User: What surface does this minibinder cover on its target, a C40 family peptidase from Clostridium?

Target: MTSDNIIAYASGFLGTRYVWGGTSPDPGFDCSGFVQYVYEHFGVHIGRTTYDQIKDGTEVSLDKLKPGDLVFFGTKQDPHHVGMYIGFGAYIHAPHTGDFIKVSPLNRSDYLTARRVM

Starting binder: GEEYMDRETLQEMLEWLEEMADEIKKYVSKRGGGVSERVIRLLKEFIDLIKRVDSSGVTLEQIKQLLKLFVRLYIAIEEEEEQ

In silico complex, binder last:
């Protein structure tokens, strides 16, 4: 499996509604449910919550990010958001209630860490 | 489900993709003849699709297509730099 296949699959969900607690395209995804669903399609099993996912795979420094890496935001005590890096300083994610899966620049001040799970 | 993403969000993503097109054009220009036919072809497809997008009416499907081309182009460039 290659990172372009993972990102291509993830991009198919652009515009899907954010749903708190969501784990599928209908009714929608929360942040951790989205990345879990994408990786599950490729046989890669990661945890349900950001608290679980931040322990999956191996840690990746910011300067070593590759498309497909999971990027986490918040604090060590509260990793409250996750997305998938797509290259060129951007990530795809389910942002919050009232929004949709979209691409955002990776420039948040609360960037915490990254994990490579494939 | 029916898509509810508003025009402003779609436009923001288009603007990011346009910026990436500019960055890749600069990369290709600096490398000149050291860039493969595959990268040239993918870049042309990417730019051509951007040119066809009506900025007042960009659609979600157009954004999905652009992102897929972008990822293929990015990976192709990475593979050539490894050679």
């Amino acid at each position: 499996m290659t990172s372009d296949n993972i990102i291509a699959y993830a991009s198919g969900f652009l515009g899907t509604r954010y749903v708190w607690g969501g784990t599928s395209p209908d009714p929608g995804f929360d942040c951790s449910g989205f990345v879990q669903y994408v990786y599950e399609h490729f046989g890669v099993h990661i945890g349900r919550t950001t608290y679980d996912q931040i322990k999956d795979g191996t840690e990746v420094s910011l300067d070593k990010l590759k498309p497909g890496d999971l990027v986490f935001f918040g604090t060590k005590q509260d990793p409250h958001h996750v997305g998938m890096y797509i290259g060129f300083g951007a990530y795809i994610h389910a942002p919050h209630t009232g929004d949709f899966i979209k691409v955002s620049p990776l420039n948040r001040s609360d960037y915490l860490t990254a994990r490579r799970v494939m | 489900g029916e898509e509810y993403m508003d025009r402003e969000t779609l436009q923001e993503m288009l603007e990011w993709l346009e910026e990436m097109a500019d960055e890749i054009k600069k990369y290709v220009s600096k490398r000149g003849g050291g860039v493969s036919e595959r990268v040239i072809r993918l870049l042309k497809e990417f730019i051509d699709l951007i040119k066809r997008v009506d900025s007042s009416g960009v659609t979600l499907e157009q954004i999905k297509q652009l992102l897929k081309l972008f990822v293929r182009l990015y990976i192709a460039i990475e593979e050539e730099e490894e050679q």

Reply: It covers a largely hydrophobic patch formed by the target's helix around Asp4 to Gly12, the loop carrying Leu14, and the strands and loops bearing Phe88, Phe100 and Val103. The binder uses its first and third helices and its N-terminal loop. All structures and binding effects described here are computed predictions, not laboratory measurements.

User: What does Leu60Ile/Val71Ala do?

Reply: Predicted affinity increases, and both mutations are kept. In the third helix, Ile60 lies against target Leu14, as leucine does. Ala71 keeps target Ile7, trades Asp4 for Ala8 and makes a backbone hydrogen bond to Asn5. Binder Lys68 also reaches target Ala8, so the helices may sit closer, though neither mutation is tested alone.

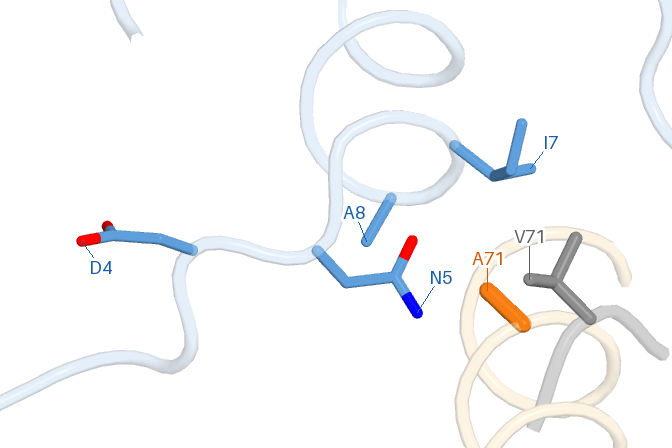
Val71Ala, with the old side chain gray, the new one orange, and target Asp4, Asn5, Ile7 and Ala8 blue. Throughout, dashed lines are the polar contacts of just the one model drawn; the text counts only contacts that most of the models share.

User: And Met20Ile/Phe70Asp/Ala71Val?

Reply: Predicted binding is about the same, so none is adopted. Binder positions 20 and 70 still meet target Phe88, even with a charge replacing an aromatic ring. Val71 loses target Asn5 and Ala8 but reaches Asp4 and Pro67, so gains and losses may cancel.

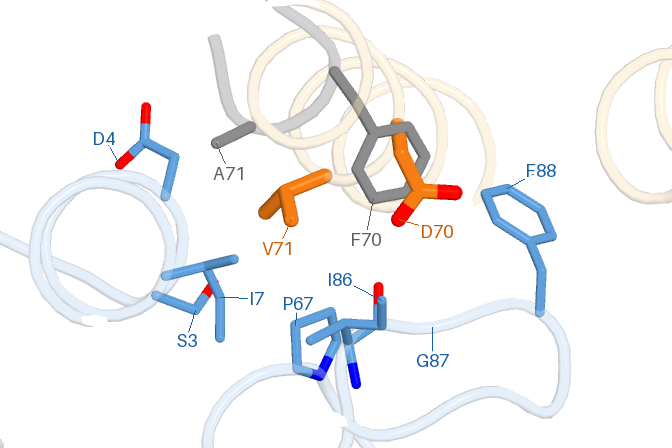
Ala71Val and Phe70Asp with target Asp4, Ile7, Pro67 and Phe88.

User: How about Tyr4Ile/Ile24Arg?

Reply: This design is predicted to bind far more weakly. The binder shifts, with Ile4 in its loop meeting target Leu14 and forming a backbone hydrogen bond with Val103. In the first helix, position 24 loses target Phe88, and binder Met13 loses target Lys102 and Val103. The new loop contacts apparently cannot make up for that.

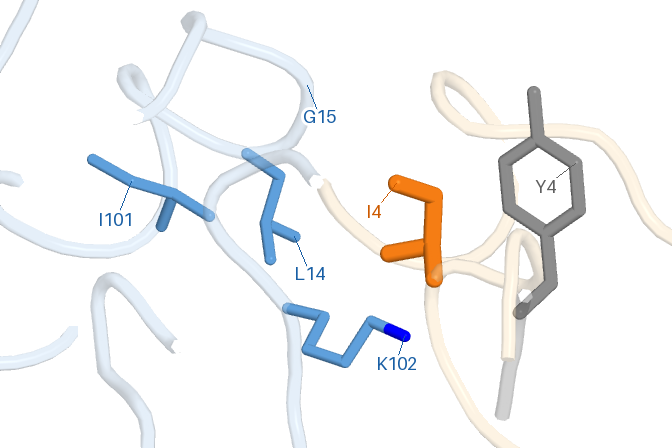
Tyr4Ile near target Leu14 and Lys102, with the old binder laid onto the new pose.

User: What happens with Met13Pro/Met20Asn?

Reply: Predicted affinity decreases sharply, and the binder cannot be placed reliably. In the best design so far, these first-helix methionines cover target Lys102, Val103 and Phe88. Proline may disrupt the helix, and polar asparagine may suit the aromatic ring poorly.

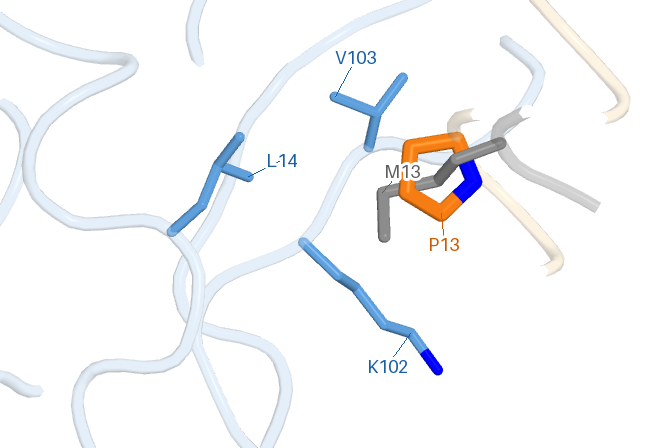
Met13Pro with target Leu14, Lys102 and Val103.

User: And Met13Gln/Leu17Phe?

Reply: The pair is predicted to strengthen binding and carries forward. Gln13 retains methionine's contacts with target Lys102 and Val103 and adds a hydrogen bond to the Val103 backbone. Phe17 grazes that valine, where leucine has no steady contact. An amide suits exposed strand backbone, but either mutation could contribute.

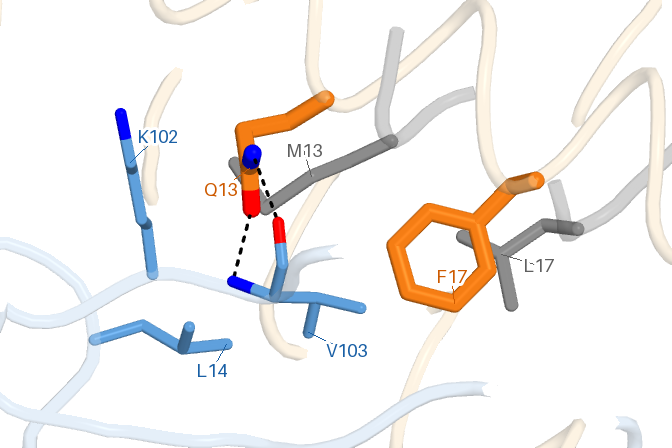
Met13Gln and Leu17Phe with target Leu14, Lys102 and Val103.

User: What about Gly1Arg/Ile60Val/Lys64Leu?

Reply: The predicted effect is strongly negative, with no dependable bound arrangement. Beforehand, Gly1 only brushes target Arg17, while binder Ile60 and Lys64 flank target Leu14. Leucine cannot reproduce the lysine side chain's hydrogen bond to the backbone of target Gly12, which is one plausible cause.

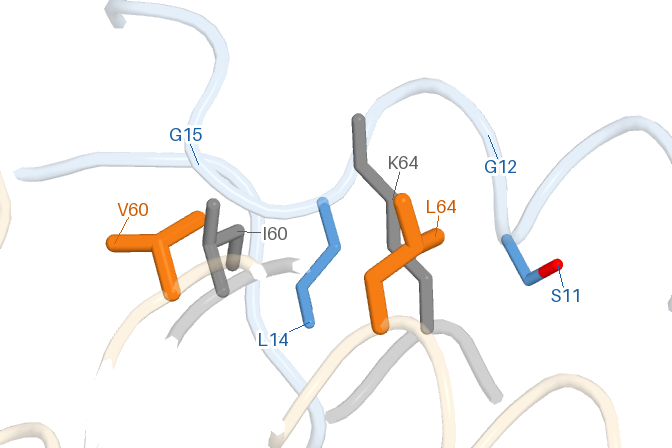
Lys64Leu and Ile60Val with target Gly12, Leu14 and Gly15.

User: How does Phe17Tyr/Lys64Gly/Leu67Ile fare?

Reply: It is predicted to weaken binding greatly. Tyr17 and Ile67 both contact target Val103, but Ile67 gives up target Ile7. Gly64 loses the hydrogen bond to target Gly12 and scarcely reaches Leu14. This again suggests that the lysine matters, without isolating it.

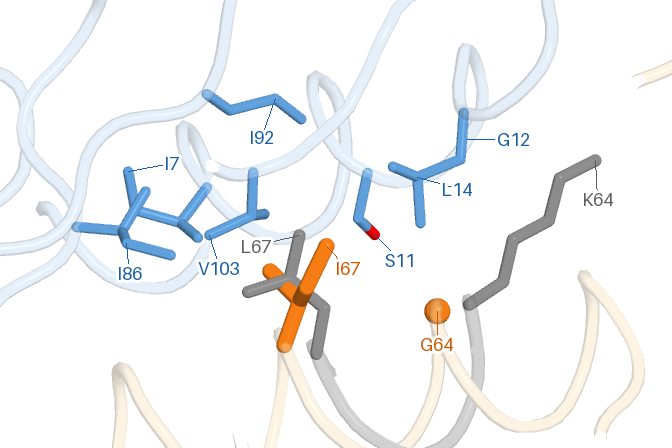
Leu67Ile and Lys64Gly with target Ser11, Gly12, Leu14 and Val103.

User: And Ile75Asn alone?

Reply: The design is predicted to bind more tightly, so Asn75 stays. Both side chains rest against target Asp4, and the contacts show no clear cause. A polar amide is probably a better neighbor for that carboxylate than a hydrocarbon is.

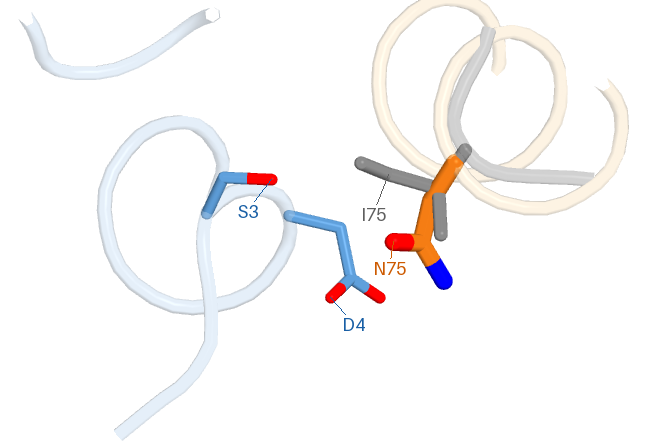
Ile75Asn with target Ser3 and Asp4.

User: What does Met5Gly/Asn75Thr do?

Reply: Predicted affinity decreases steeply. Thr75 still meets target Asp4, but Gly5 loses methionine's contact with target Phe100. Removing that hydrophobic side chain may unmoor the binder's loop, although threonine could share the blame.

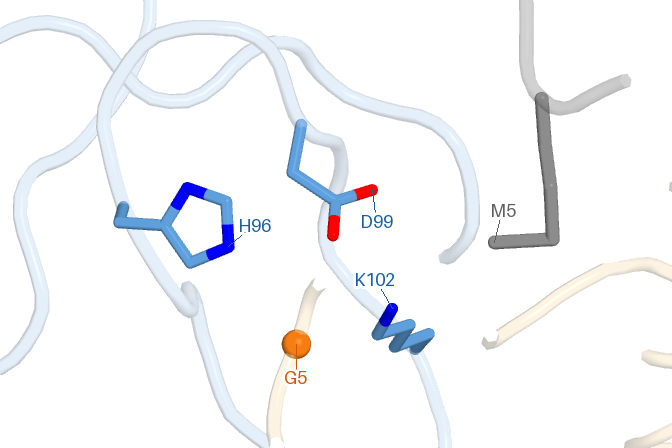
Met5Gly near target His96, Asp99 and Lys102, with the old binder laid onto the new pose.

User: And Gln13Pro/Glu82Asp?

Reply: Binding is predicted to be much weaker, and no trustworthy placement emerges. Glu82, at the end of the third helix, has only a marginal contact with target Lys66 to lose, whereas Gln13 hydrogen-bonds to target Val103. Both designs with Pro13 lack a reliable pose, consistent with a distorted first helix.

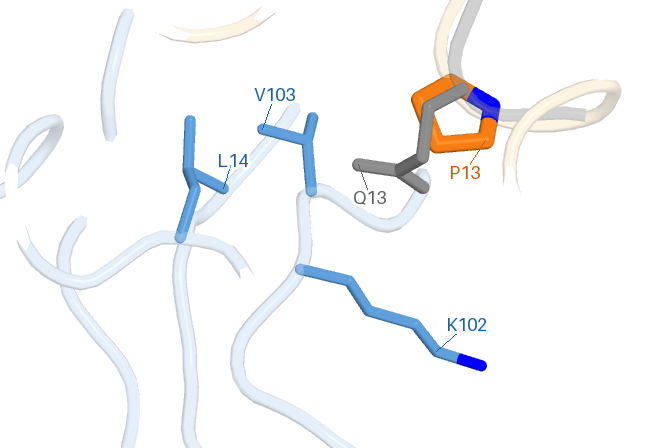
Gln13Pro near target Lys102 and Val103, with the variant laid onto the earlier design's pose.

User: How about Glu2Asn/Gly34Asn/Ile77Val?

Reply: The predicted effect is neutral, and the best design so far stands. Asn2 sits more fully against target Phe100 than glutamate does, while binder positions 34 and 77 have no lasting target contact before or after.

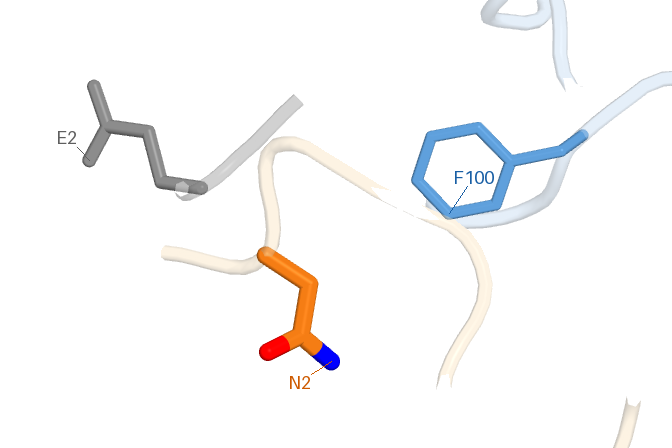
Glu2Asn with target Phe100.

User: What about Ile24Val/Val53Ile?

Reply: Predicted affinity is essentially unchanged, and neither is kept. Val24 still reaches target Phe88, so a smaller hydrophobic side chain seems sufficient. Binder position 53 lies in a loop outside the interface.

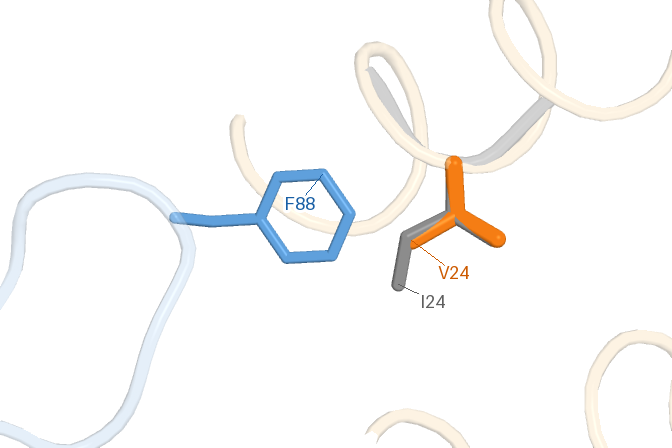
Ile24Val with target Phe88.

User: And Gln13Ser/Ile60Thr?

Reply: These mutations are predicted to weaken binding substantially. Ser13 loses target Lys102 and Val103, hydrogen bond included, presumably because it is too short. The more polar Thr60 loses target Gly15 and only skims Leu14. New contacts from the binder's N-terminal loop do not appear to compensate.

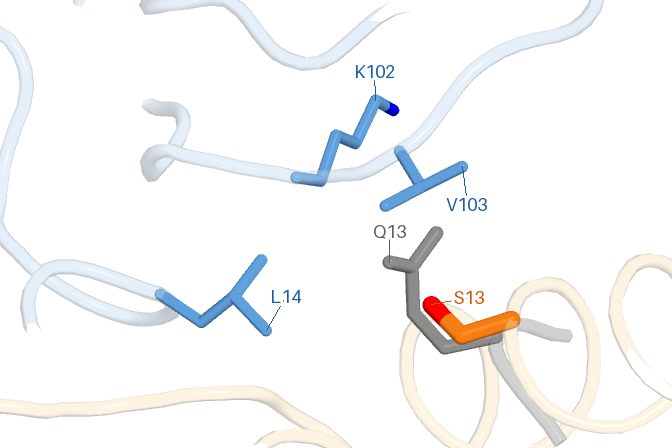
Gln13Ser with target Leu14, Lys102 and Val103.

User: What happens with Ala71Val/Tyr74Leu?

Reply: There is a large decrease in predicted affinity. Val71 keeps target Asp4 and Ile7, while Leu74 keeps target Gly87 and Phe88 but loses Pro67. Nearby contacts with target Ile7, Ala8 and Gly87, from binder Leu67, Lys68 and Phe70, also vanish. Since Val71 is tolerated in an earlier combination, losing tyrosine's broad ring is the likelier cause.

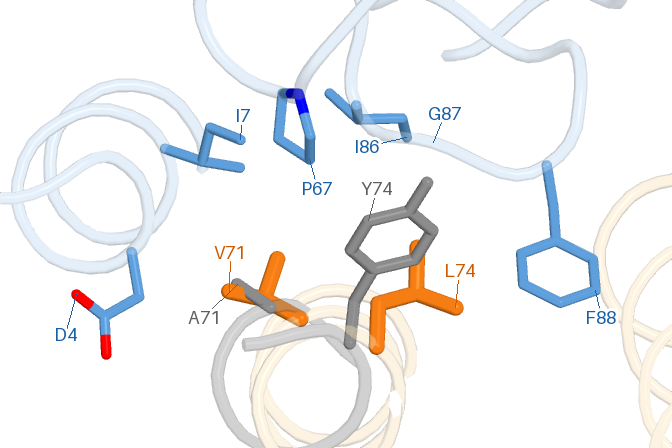
Tyr74Leu and Ala71Val with target Asp4, Ile7, Pro67 and Phe88.

User: How does Glu3Gly/Met20Ile fare?

Reply: The predicted effect is negative. Gly3 exchanges faint contacts with target Gly15, Arg17 and Phe100 for a backbone hydrogen bond to Gly15. Binder position 20 touches the target only lightly either way, around Ala90. These contacts do not readily explain the decline.

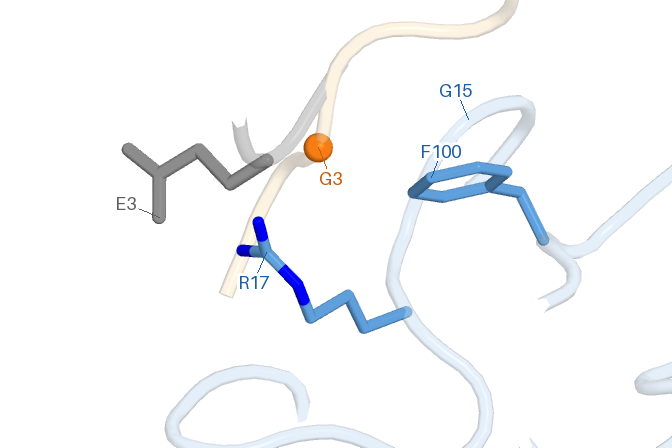
Glu3Gly with target Gly15, Arg17 and Phe100.

User: And Glu3Asn/Thr9Ser/Leu67Thr?

Reply: Predicted affinity increases, and all three carry forward. Asn3 brushes target Leu14 and Gly15, Ser9 gains target Phe100, and Thr67 keeps target Ser11 and Leu14 while releasing Ile7. Binder Tyr4 now forms a backbone hydrogen bond with target Gly15 and lies against Arg17, and binder Arg72 reaches target Asp4. A better-seated loop may outweigh contacts lost at target Lys102, Pro105 and Phe88, but no single mutation can be credited.

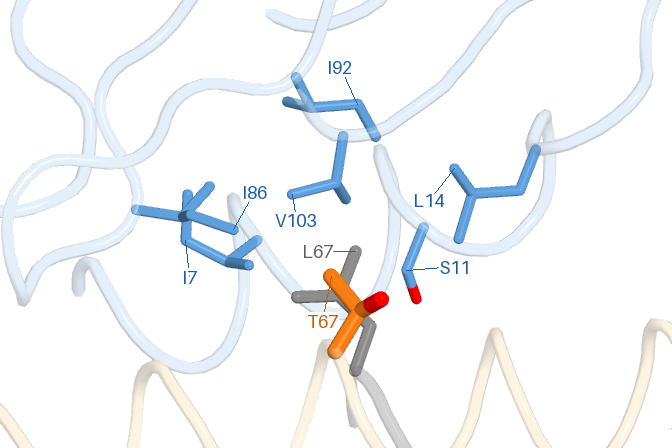
Leu67Thr with target Ile7, Ser11, Leu14 and Val103.

User: What does Ile47Val do?

Reply: Predicted binding stays about level, so isoleucine remains. The position is in the binder's second helix, where neither side chain steadily engages the target.

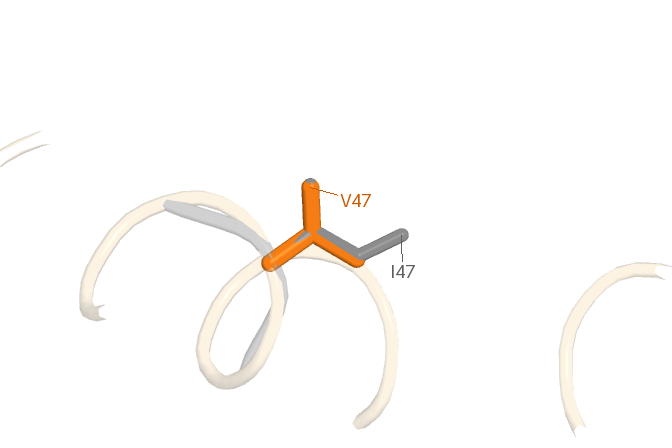
Ile47Val, with no target residue close enough to be drawn.

User: Which design is best overall?

Reply: The one carrying Glu3Asn/Thr9Ser/Met13Gln/Leu17Phe/Leu60Ile/Leu67Thr/Val71Ala/Ile75Asn. It is predicted to bind far more tightly than the starting binder, with a confidently modelled interface.

Final binder: GENYMDRESLQEQLEWFEEMADEIKKYVSKRGGGVSERVIRLLKEFIDLIKRVDSSGVTIEQIKQLTKLFARLYNAIEEEEEQ

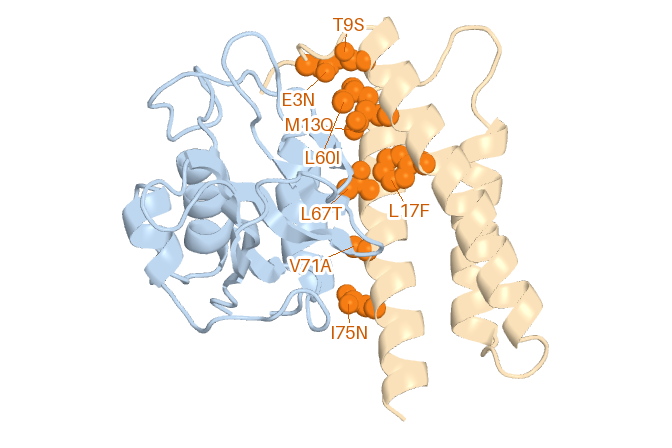
The final complex, with the target pale blue, the binder pale orange and side chains that differ from the start as orange spheres.

User: What does this target want from a binder?

Reply: The predictions favor hydrophobic coverage combined with hydrogen bonds to exposed target backbone. Binder Met5 covers target Phe100, Trp16 covers target Ala90 and Val103, and Ile60 covers target Leu14. Binder positions 20, 24 and 70 surround target Phe88, with aromatic Tyr74 extending to target Pro67. Long polar side chains suit binder positions 13 and 64, where glutamine and lysine reach the backbones of target Val103 and Gly12.

Along the target's helix, the favored design has small residues at binder positions 67 and 71 and an amide at 75. Asn75, the only gain isolated by a single mutation, hydrogen-bonds to target Ser3 and Asp4 in the final model.

The warnings all come from combined mutations, so they are less certain. On the binder, the predictions disfavor proline or serine at 13, glycine at 5, arginine at 24, threonine at 60, and giving up Lys64 or the ring of Tyr74.